# A nanobody on the open face of a lipocalin-like protein: substitutions along CDR1, CDR2 and CDR3

## The target and its site

The target is a lipocalin-like domain-containing protein from the bacterium Winogradskyella, and the sequence below may be only one domain of it. Lipocalins are typically small β-barrels with a pocket for greasy small molecules.

Target sequence: MRTSIYTLLLLLLFTSCKNENVENSKSVNESKPSEQSTETPLEGNWEMIGFYNYKDNKVIDSFRTNEGYRQVKMFNKNKVMWSKLVPTDSIEWFGYGSYTATDSTLTEQMQYGSSVMNQIIAEQKEFNYKLVVTKNTFSQIRTDDEGNAVYSENYRRIN

The site combines three kinds of surface. A helix offers Val116, Met117, Gln119, Ile120 and Glu123. Neighboring strands contribute a largely aromatic, nonpolar patch that includes Phe51, Phe63, Trp82, Trp93, Phe127, Val150 and Tyr151, with polar Asn53 and Asp61 at its edge. Loops add Tyr69, Ile91 and the acidic pair Asp144 and Asp145.

The binder is a nanobody, a single antibody domain that reaches its target mainly through three loops, CDR1 to CDR3.

Starting nanobody: EVQLQESGGGLVQAGGSLRLSCAASGRTDITFPIGWFRQAPGKEREFVAEILRINGGTYYADSVKGRFTISRDNAKNTVYLQMNSLKPEDTAVYYCAAKLILAILYQYWGQGTQVTVSS

Backbone model:
């Protein structure tokens, strides 16, 4: 049985930012210019530090792999690539494609990758996630059709 | 939503065989591998075998290689685990599980079926 890991900090990030009396009095009516942002919060290199399964908005299982499992994701302005090292699996896992992101969403359009990834892309090339991002961490969250979290990949910035 | 229903468990003598079935229903188009896990009393759940939907690749735990065979029937959305040369060490609750495309952990689990191998 996998060991459950508490995500106190991540849960606080999801739920604790609501200060009704302070936030609502200041910035509601500002209309942002349509000038294209040249940076994204995801630009850079990231290493996975966790993977969580959810049920009823609670973490019910977490990534607790043996040593040697690694996944790195790299983003520039509009491209994403990733590679995965699974020490017990001979399957190669890597992908390359384009992405867009908002403050709360990540959409990837995978273009090609390892052999198994190309077979996946032939059936589904667009991958949509909810995004929770800070300067040095992000989570990409797969949701069901009702918007409930199913799993998250959790990353820390390398540089 | 994906739902998984195991069947085929039971009591068998050492050296015997059983075939487990896992019927998948619901949004099975969004899952990638289907696998089998088992959990013996007092032990952690362990991987047994998996089969990829796309290329049919199969993978086995070392403890079952050569004795167990995973297969699928796409028309029935059913995955089978043929267990031959059973040993008392194979006694466990066997679970079918499904993983979303690109996920690392399995998200959908059946209720389990008991396999008991008597000596």
């Amino acid at each position: 049985m996998r060991t459950s890991i508490y995500t106190l900090l991540l849960l606080l990030l999801f739920t604790s930012c609501k200060n009704e009396n302070v936030e609502n009095s200041k910035s509601v009516n500002e209309s942002k210019p349509s000038e294209q942002s040249t940076e994204t919060p995801l630009e850079g290199n990231w290493e996975m530090i966790g993977f969580y399964n959810y049920k009823d908005n609670k973490v019910i299982d977490s990534f607790r792999t043996n040593e040697g499992y690694r996944q790195v994701k790299m983003f520039n302005k509009n491209k994403v690539m990733w590679s995965k090292l699974v020490p017990t699996d001979s399957i190669e896992w890597f992908g390359y494609g384009s992405y867009t992101a908002t403050d709360s969403t990540l959409t990837e359009q995978m273009q090609y990758g390892s052999s198994v990834m190309n077979q996946i892309i032939a059936e589904q090339k667009e991958f949509n996630y909810k995004l929770v991002v800070t300067k040095n961490t992000f989570s990409q969250i797969r949701t069901d059709d009702e918007g409930n979290a199913v799993y998250s990949e959790n990353y820390r910035r390398i540089n | 939503e994906v739902q998984l229903q195991e069947s085929g468990g039971g009591l068998v003598q050492a050296g015997g065989s059983l075939r487990l079935s896992c019927a998948a229903s619901g949004r099975t188009d969004i899952t990638f591998p289907i696998g089998w896990f088992r959990q013996a009393p007092g032990k952690e759940r362990e991987f047994v075998a998996e089969i990829l939907r796309i290329n049919g690749g199969t993978y086995y735990a070392d403890s079952v290689k050569g004795r167990f065979t995973i297969s699928r029937d796409n028309a029935k959305n059913t995955v089978y685990l043929q267990m031959n040369s059973l040993k008392p060490e194979d006694t466990a609750v066997y679970y079918c599980a499904a993983k979303l495309i690109l996920a690392i952990l399995y998200q959908y689990w059946g209720q389990g079926t008991q396999v008991t191998v008597s000596s």

Both chains are numbered sequentially from the first residue shown, so the nanobody numbers don't follow a standard antibody scheme. Everything here, structures and binding outcomes alike, was computed; none of it was measured.

In the starting model, CDR3 did most of the work. Leu100, Ile101, Leu102, Ala103, Ile104 and Leu105 lay against the nonpolar patch and the helix, while Tyr106 and Gln107 hydrogen-bonded to target Asn53. From CDR2, Arg53 formed a salt bridge with Glu123, Ile54 met Gln119 and Ile120, and Tyr59 covered Ile91. Phe32 of CDR1 rested on Ile120.

## N55L in CDR2

The first variant replaced polar Asn55 with leucine. Asn55 sat near the target helix, making only slight contact with Val116 and Gln119. The substitution is predicted to be harmless, with no real change in rank, so the starting design remained the best design so far. In the model Leu55 settled against Val116. A nonpolar side chain suits valine, but the added contact probably replaced a polar one of similar small value.

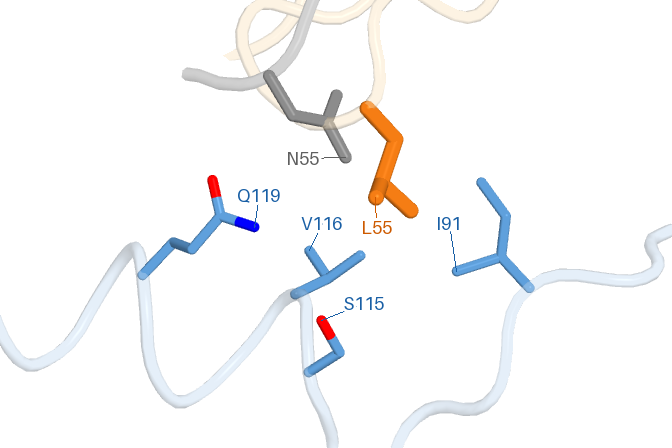
Close-up of N55L, with the old side chain in gray, the new one in orange and target residues, including Val116 and Gln119, in blue. Each close-up shows one of several predicted models, with close polar atoms joined by dashes; only those that persist from model to model count as bonds in the text.

## R53P in CDR2

Arg53 paired its positive charge with the negative charge of target Glu123. This variant put proline there, which has no charge to offer. The predicted effect was neutral, and the best design so far was unchanged. Pro53 made no steady contact with the target, so the salt bridge was simply gone. Its loss without a penalty suggests that this ion pair, probably exposed to water, added little to the prediction.

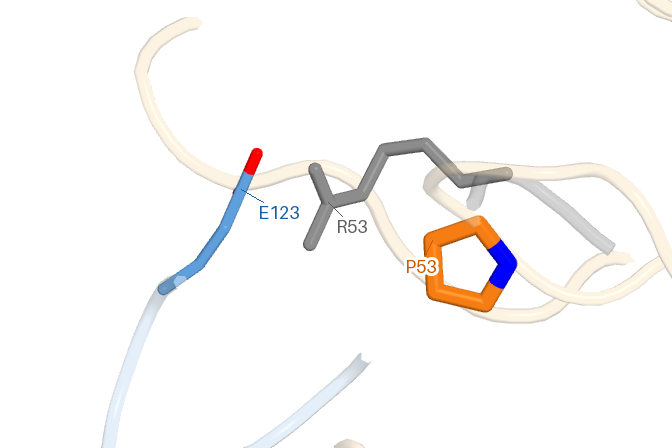
Close-up of R53P beside target Glu123.

## L105N in CDR3

Leu105 lay among target residues Phe51, Asn53, Asp61, Ser62 and Phe63, a mixed nonpolar and polar neighborhood. Here it became asparagine, a polar side chain of similar size. The variant came out level with the best design so far in the prediction and was not carried forward. Asn105 kept its contact with Phe51 and gained a hydrogen bond to Asn53, while the nanobody's Glu1 ended up near Asp145, a pairing of like charges. The new hydrogen bond may have made up for the lost nonpolar packing.

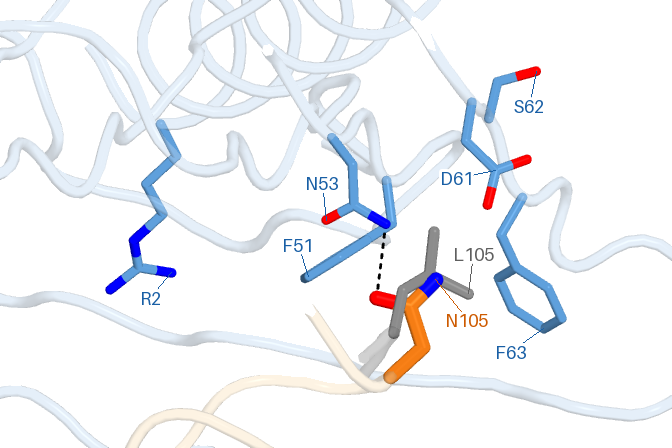
Close-up of L105N, with target residues Phe51, Asn53, Asp61, Ser62 and Phe63 among those drawn.

## L105P in CDR3

The same leucine, with the same contacts, was next replaced by proline. The substitution is predicted to be severely harmful, and the best design so far stood. The model no longer placed the nanobody on the target with any confidence, so there are no new contacts to interpret. Since asparagine was tolerated here, losing the leucine side chain is unlikely to be the whole problem; proline's rigid backbone may have disturbed the shape of CDR3.

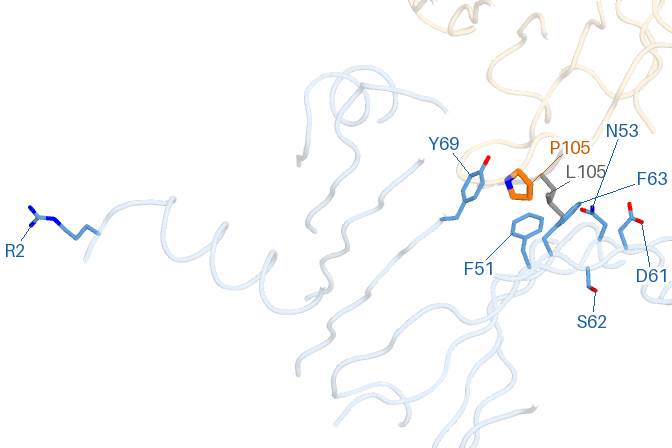
Close-up of L105P, with target residues including Phe51, Asn53, Phe63 and Tyr69.

## T31I in CDR1

Thr31 had no steady contact with the target. In this variant it became isoleucine, trading a small polar side chain for a larger nonpolar one. The result was a clear predicted gain, and T31I was carried forward as part of the new best design so far. Ile31 did not touch the target either, so the contacts don't explain the improvement. An indirect effect within the nanobody is possible, but the model doesn't show one.

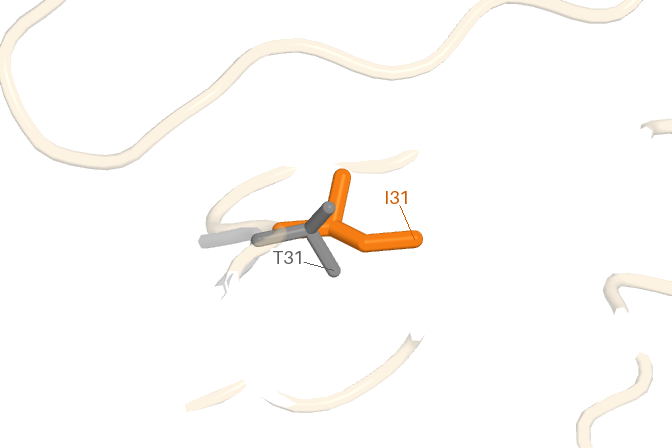
Close-up of T31I, where no target residue is close enough to be drawn.

## I104V in CDR3

Ile104 reached into a nonpolar part of the site, touching Met48, Phe51, Phe63 and Tyr69. Valine, tried here, is also nonpolar but slightly smaller. The change made no appreciable difference to predicted binding, and isoleucine stayed in the best design so far. Val104 held on to Met48, Phe51 and Phe63 but lost Tyr69. Elsewhere, the nanobody's Glu50 no longer sat near the like-charged Asp89. Keeping a nonpolar side chain was probably enough to preserve most of the packing.

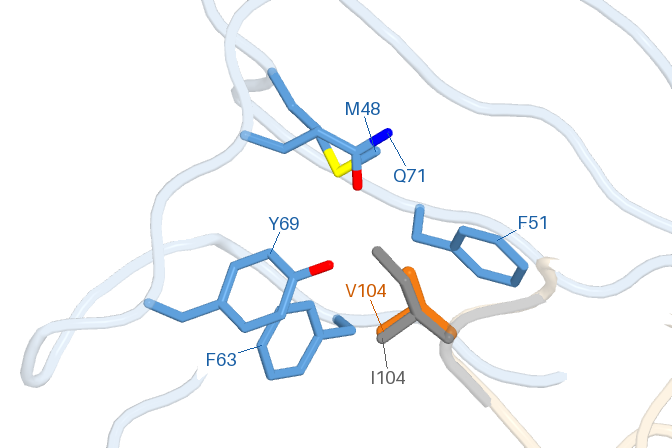
Close-up of I104V, with target residues Met48, Phe51, Phe63 and Tyr69 among those drawn.

## Y59W in CDR2 with L102I in CDR3

Two substitutions were made together. Tyr59, which lay on target Ile91, became tryptophan. Leu102, which packed against Trp93, Met117 and Phe127 and made a backbone hydrogen bond to Lys84, became isoleucine. The pair is predicted to diminish binding, and neither change was kept. Trp59 still covered Ile91. Ile102 kept the backbone hydrogen bond, Met117 and Phe127, but lost Trp93. That lost aromatic contact may have contributed, though the two substitutions can't be separated.

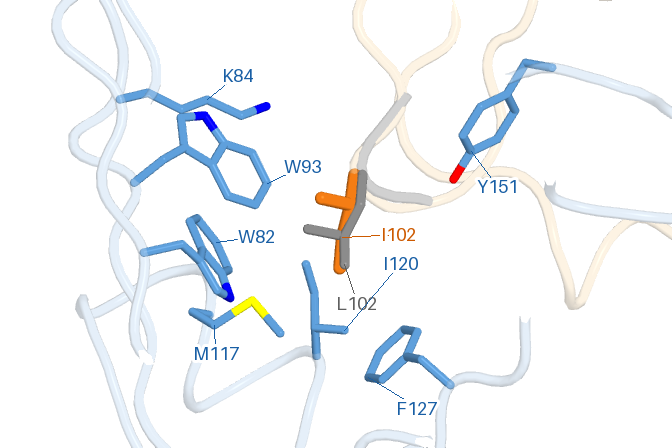
Close-up of L102I, with target residues including Lys84, Trp93, Met117 and Phe127.

## G57S in CDR2 with L102F in CDR3

This variant also had two substitutions. Gly57, which had no steady contact with the target, became serine, and Leu102, with the contacts just described, became phenylalanine. Together they came out plainly ahead in the prediction, and both joined T31I in the new best design so far. Ser57 still touched nothing on the target. Phe102 contacted Trp82 as well as Trp93, Met117 and Phe127, although its backbone hydrogen bond to Lys84 was gone. Nearby, Ile101 gained a backbone hydrogen bond to Tyr151, and Leu100 lost Val150. An aromatic ring suits a pocket lined with aromatic residues, which makes L102F the likelier contributor, but G57S was never tested alone.

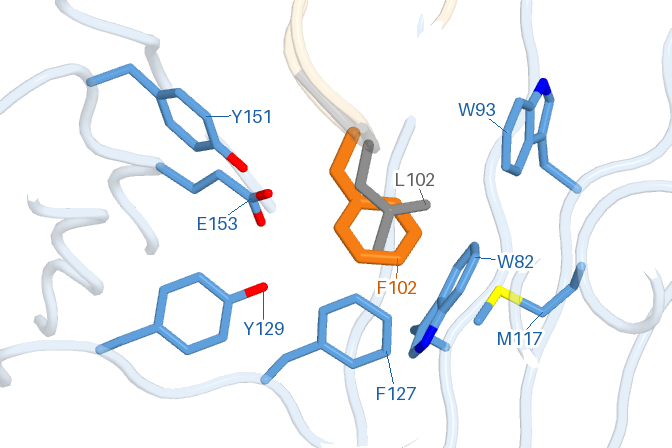
Close-up of L102F, with target residues Trp82, Trp93, Met117 and Phe127 among those drawn.

## L105F in CDR3

Leu105 still touched Phe51, Asn53, Asp61, Ser62 and Phe63, and this variant gave it a larger, aromatic replacement. The predicted effect was negative, so leucine was retained. Phe105 touched the same five residues, but its neighbors shifted: Ile104 lost Met48, Tyr106 lost its backbone hydrogen bond to Asn53, and Gln107 no longer packed on Asn53. New contacts from Ile54 to Ile120 and from Leu100 to Val150 did not compensate. The bulkier ring probably crowded the residues around it.

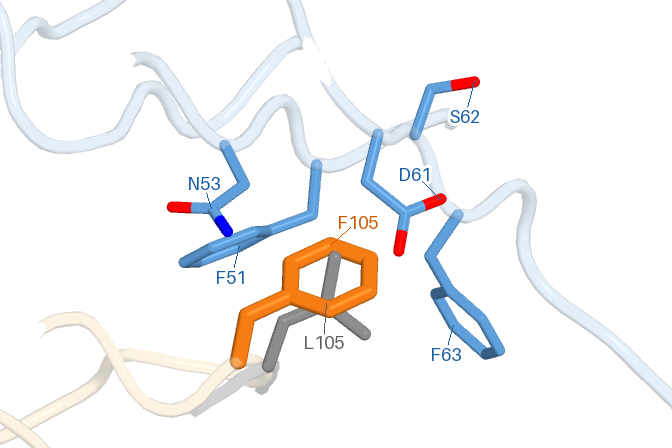
Close-up of L105F beside target residues Phe51, Asn53, Asp61, Ser62 and Phe63.

## Y108R in CDR3

Tyr108, near the end of CDR3, only grazed target Val150. Arginine took its place, bringing a long, positively charged side chain. This variant fell behind the best design so far in the prediction and was dropped. Arg108 made the same slight contact with Val150, while Leu100 lost its contact with target Arg142. A charged group has little to gain beside valine, but such small changes in contact don't fully account for the loss.

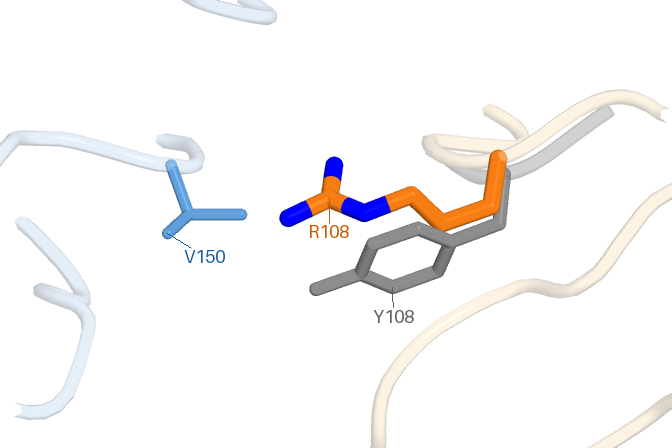
Close-up of Y108R beside target Val150.

## I101T in CDR3

Ile101 packed on Ile120 of the target helix, and its backbone hydrogen-bonded to Tyr151. The variant carried threonine instead, which is smaller and partly polar. Predicted binding held steady, and the best design so far kept its isoleucine. Thr101 still reached Ile120, and its backbone now hydrogen-bonded to both Arg142 and Tyr151; Phe102 also picked up contact with Ile120. These gains may have offset the smaller nonpolar surface.

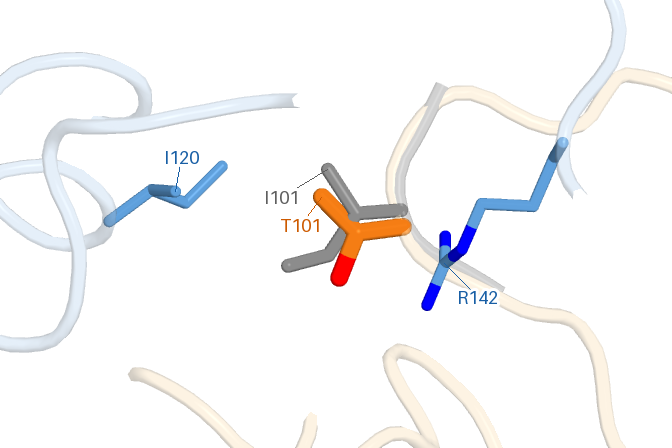
Close-up of I101T beside target residues Ile120 and Arg142.

## Q107Y in CDR3

Gln107 hydrogen-bonded to Asn53 and packed on both Asn53 and Val150. Tyrosine, the replacement, is larger and aromatic but can still hydrogen-bond. The prediction barely distinguished the two, and glutamine stayed. Tyr107 continued to pack on Asn53 and Val150, added Tyr54, and exchanged the hydrogen bond to Asn53 for one from its side chain to the backbone of Tyr54. One polar contact thus seems to have replaced another.

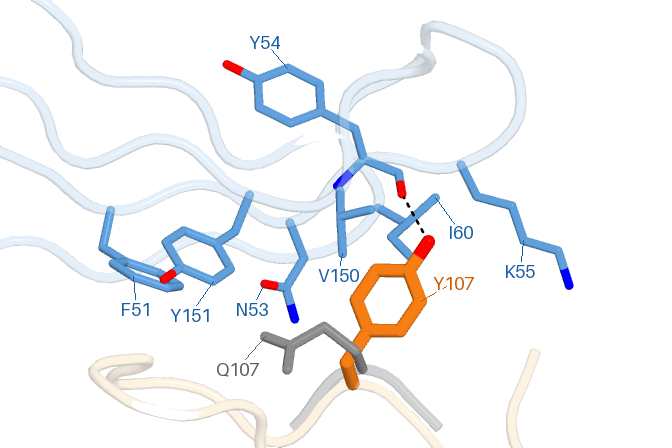
Close-up of Q107Y, with target residues Asn53, Tyr54, Val150 and Tyr151 among those drawn.

## A103W with I104A in CDR3

Two adjacent residues changed in this variant. Ala103, a small residue against Phe51 and Tyr151, became tryptophan, and Ile104, still in contact with Met48, Phe51, Phe63 and Tyr69, became alanine. The predicted loss was large, and the best design so far was left as it was. No reliable placement on the target remained. The likely trouble is size, with too much bulk at 103, too little at 104, or both; the pair doesn't say which.

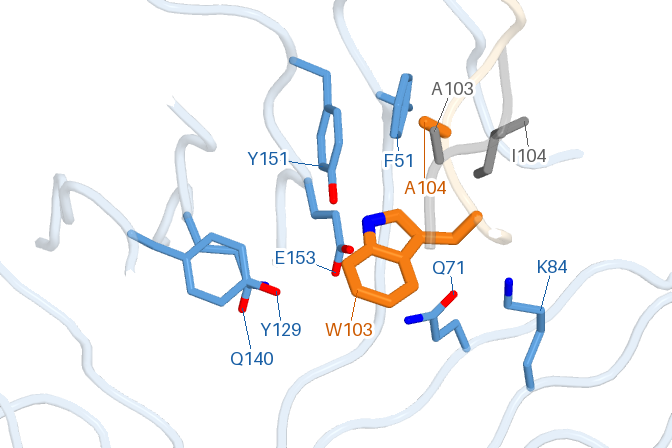
Close-up of A103W and I104A, with the variant laid onto the earlier design's pose and target residues including Phe51 and Tyr151.

## Y106Q in CDR3

The backbone of Tyr106 hydrogen-bonded to target Asn53. Glutamine replaced the tyrosine, removing its aromatic ring. This is predicted to be strongly harmful, and tyrosine remained in the best design so far. The model found no dependable way to dock the variant. A backbone hydrogen bond doesn't directly require a particular side chain, so the ring may matter for holding CDR3 in shape, though the contacts can't confirm that.

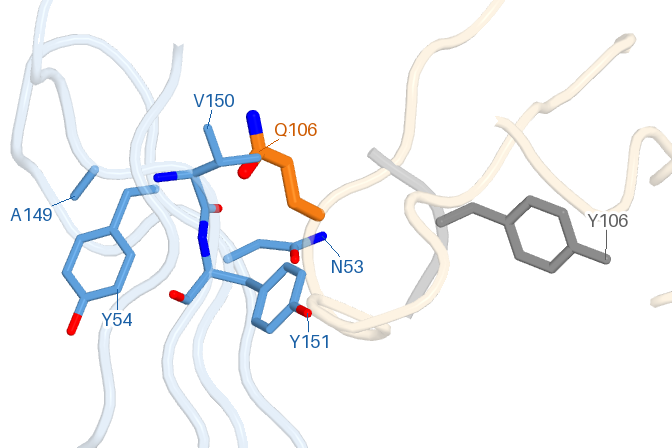
Close-up of Y106Q, with the variant laid onto the earlier design's pose and target residues including Asn53, Val150 and Tyr151.

## P33A in CDR1

Pro33 had no steady contact with the target. It was replaced by alanine, which is small and leaves the backbone freer. The substitution is predicted to boost binding by a clear margin, and it joined T31I, G57S and L102F in the new best design so far. Ala33 made no steady contact of its own. In CDR3, Gln107 gained Tyr151, while Leu100 lost both Arg142 and Tyr151. That exchange doesn't explain a gain; a more flexible CDR1 is one possibility.

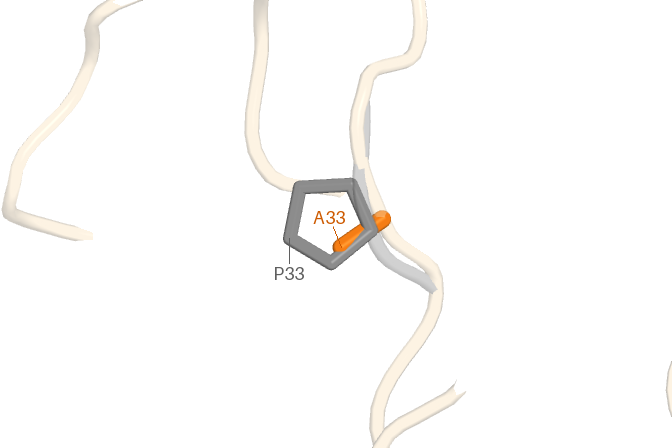
Close-up of P33A, with the old binder laid onto the new pose and no target residue close enough to be drawn.

## F102Y with Y106R in CDR3

Phe102 sat among Trp82, Trp93, Met117 and Phe127, and the backbone of Tyr106 hydrogen-bonded to Asn53. In this variant Phe102 became tyrosine and Tyr106 became arginine. The pair came out far behind in the prediction, and both original residues stayed. Again the model gave no trustworthy pose. Y106Q alone had been just as damaging in kind, so the change at 106 could be sufficient; whether the hydroxyl added at 102 also hurt remains unknown.

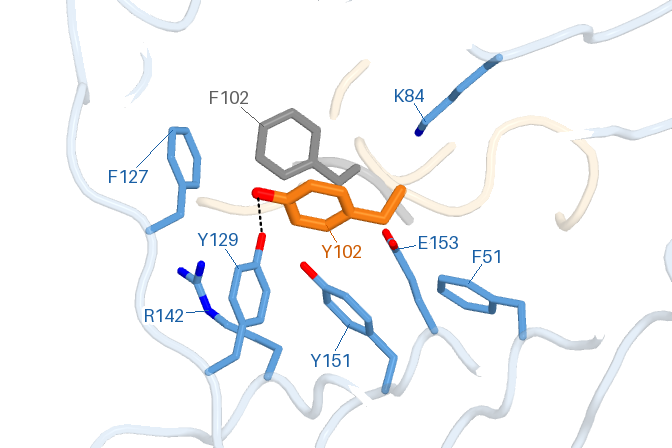
Close-up of F102Y, with target residues including Lys84, Phe127, Tyr129 and Tyr151.

## L105G in CDR3

Leu105, with its five contacts intact, was replaced by glycine, which removes the side chain altogether. The variant is predicted to bind about as well as the best design so far, which therefore kept its leucine. Gly105 only skimmed Asn53 and Phe63. Tyr59 lost Ile91, Ile104 lost Met48, and Tyr106 lost its backbone hydrogen bond. In return, Glu1 formed a salt bridge with Arg142, Phe32 reached Ile91, and the backbone of Phe102 hydrogen-bonded to Lys84. These gains may have balanced the losses.

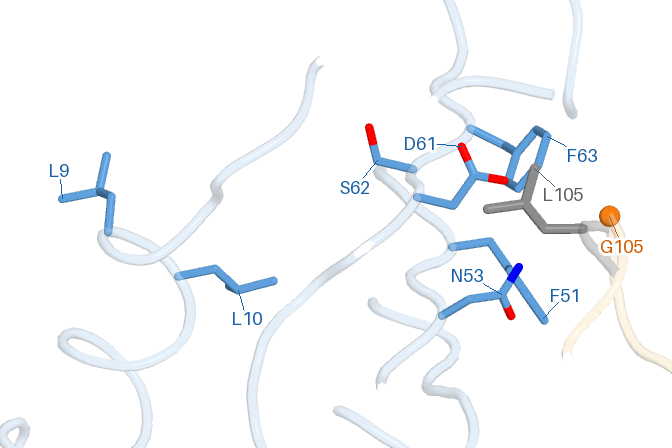
Close-up of L105G, with target residues Phe51, Asn53, Asp61, Ser62 and Phe63 among those drawn.

## The final design

The overall best was the design carrying T31I, G57S, L102F and P33A. It is predicted to bind far better than the starting nanobody, and its modelled interface is confident.

Final nanobody: EVQLQESGGGLVQAGGSLRLSCAASGRTDIIFAIGWFRQAPGKEREFVAEILRINGSTYYADSVKGRFTISRDNAKNTVYLQMNSLKPEDTAVYYCAAKLIFAILYQYWGQGTQVTVSS

Phe102 occupies the aromatic pocket, Ile104 and Leu105 cover the strands, and the backbone of Tyr106 bonds to Asn53. At the edges, Arg27 pairs with Asp145 and Arg53 with Glu123.

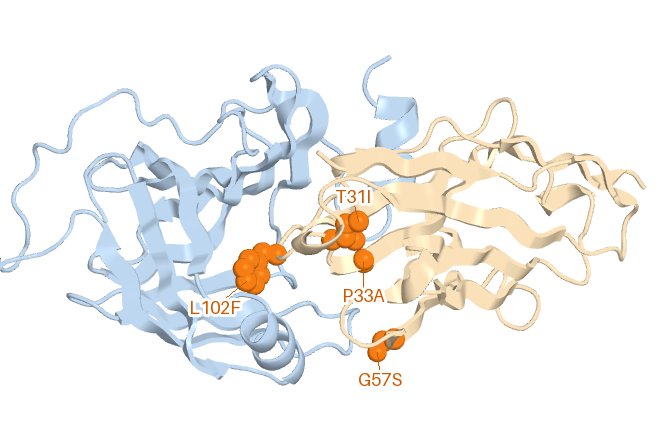
The whole final complex, with the target in pale blue, the nanobody in pale orange and the side chains that differ from the start as orange spheres.

## What this target wants from a binder

The predictions favor a CDR3 that fills the nonpolar patch while keeping its own shape. Position 102 faces Trp82, Trp93, Met117 and Phe127, and phenylalanine looks like the best fit, although it arrived together with G57S. Position 104 wants a nonpolar side chain, either isoleucine or valine. Position 103 is best kept small, with the caution that tryptophan was tried only alongside I104A.

Tyr106 is the residue to protect: its replacement by glutamine alone was predicted to be severely damaging, and arginine failed as part of a pair. Its backbone bond to Asn53 is probably not the whole reason, since L105G lost that bond at no predicted cost. At 105, leucine, asparagine and glycine ranked alike, whereas phenylalanine was worse and proline far worse, so the position tolerates lost contacts better than added bulk or a rigid backbone.

Other positions are more forgiving. Isoleucine or threonine serves at 101, and glutamine or tyrosine at 107, while tyrosine is preferred to arginine at 108. In CDR2, the salt bridge from Arg53 to Glu123 appears dispensable, and position 55 accepts asparagine or leucine. In CDR1, isoleucine at 31 and alanine at 33 are favored despite touching nothing on the target, a reminder that a useful substitution need not lie at the interface.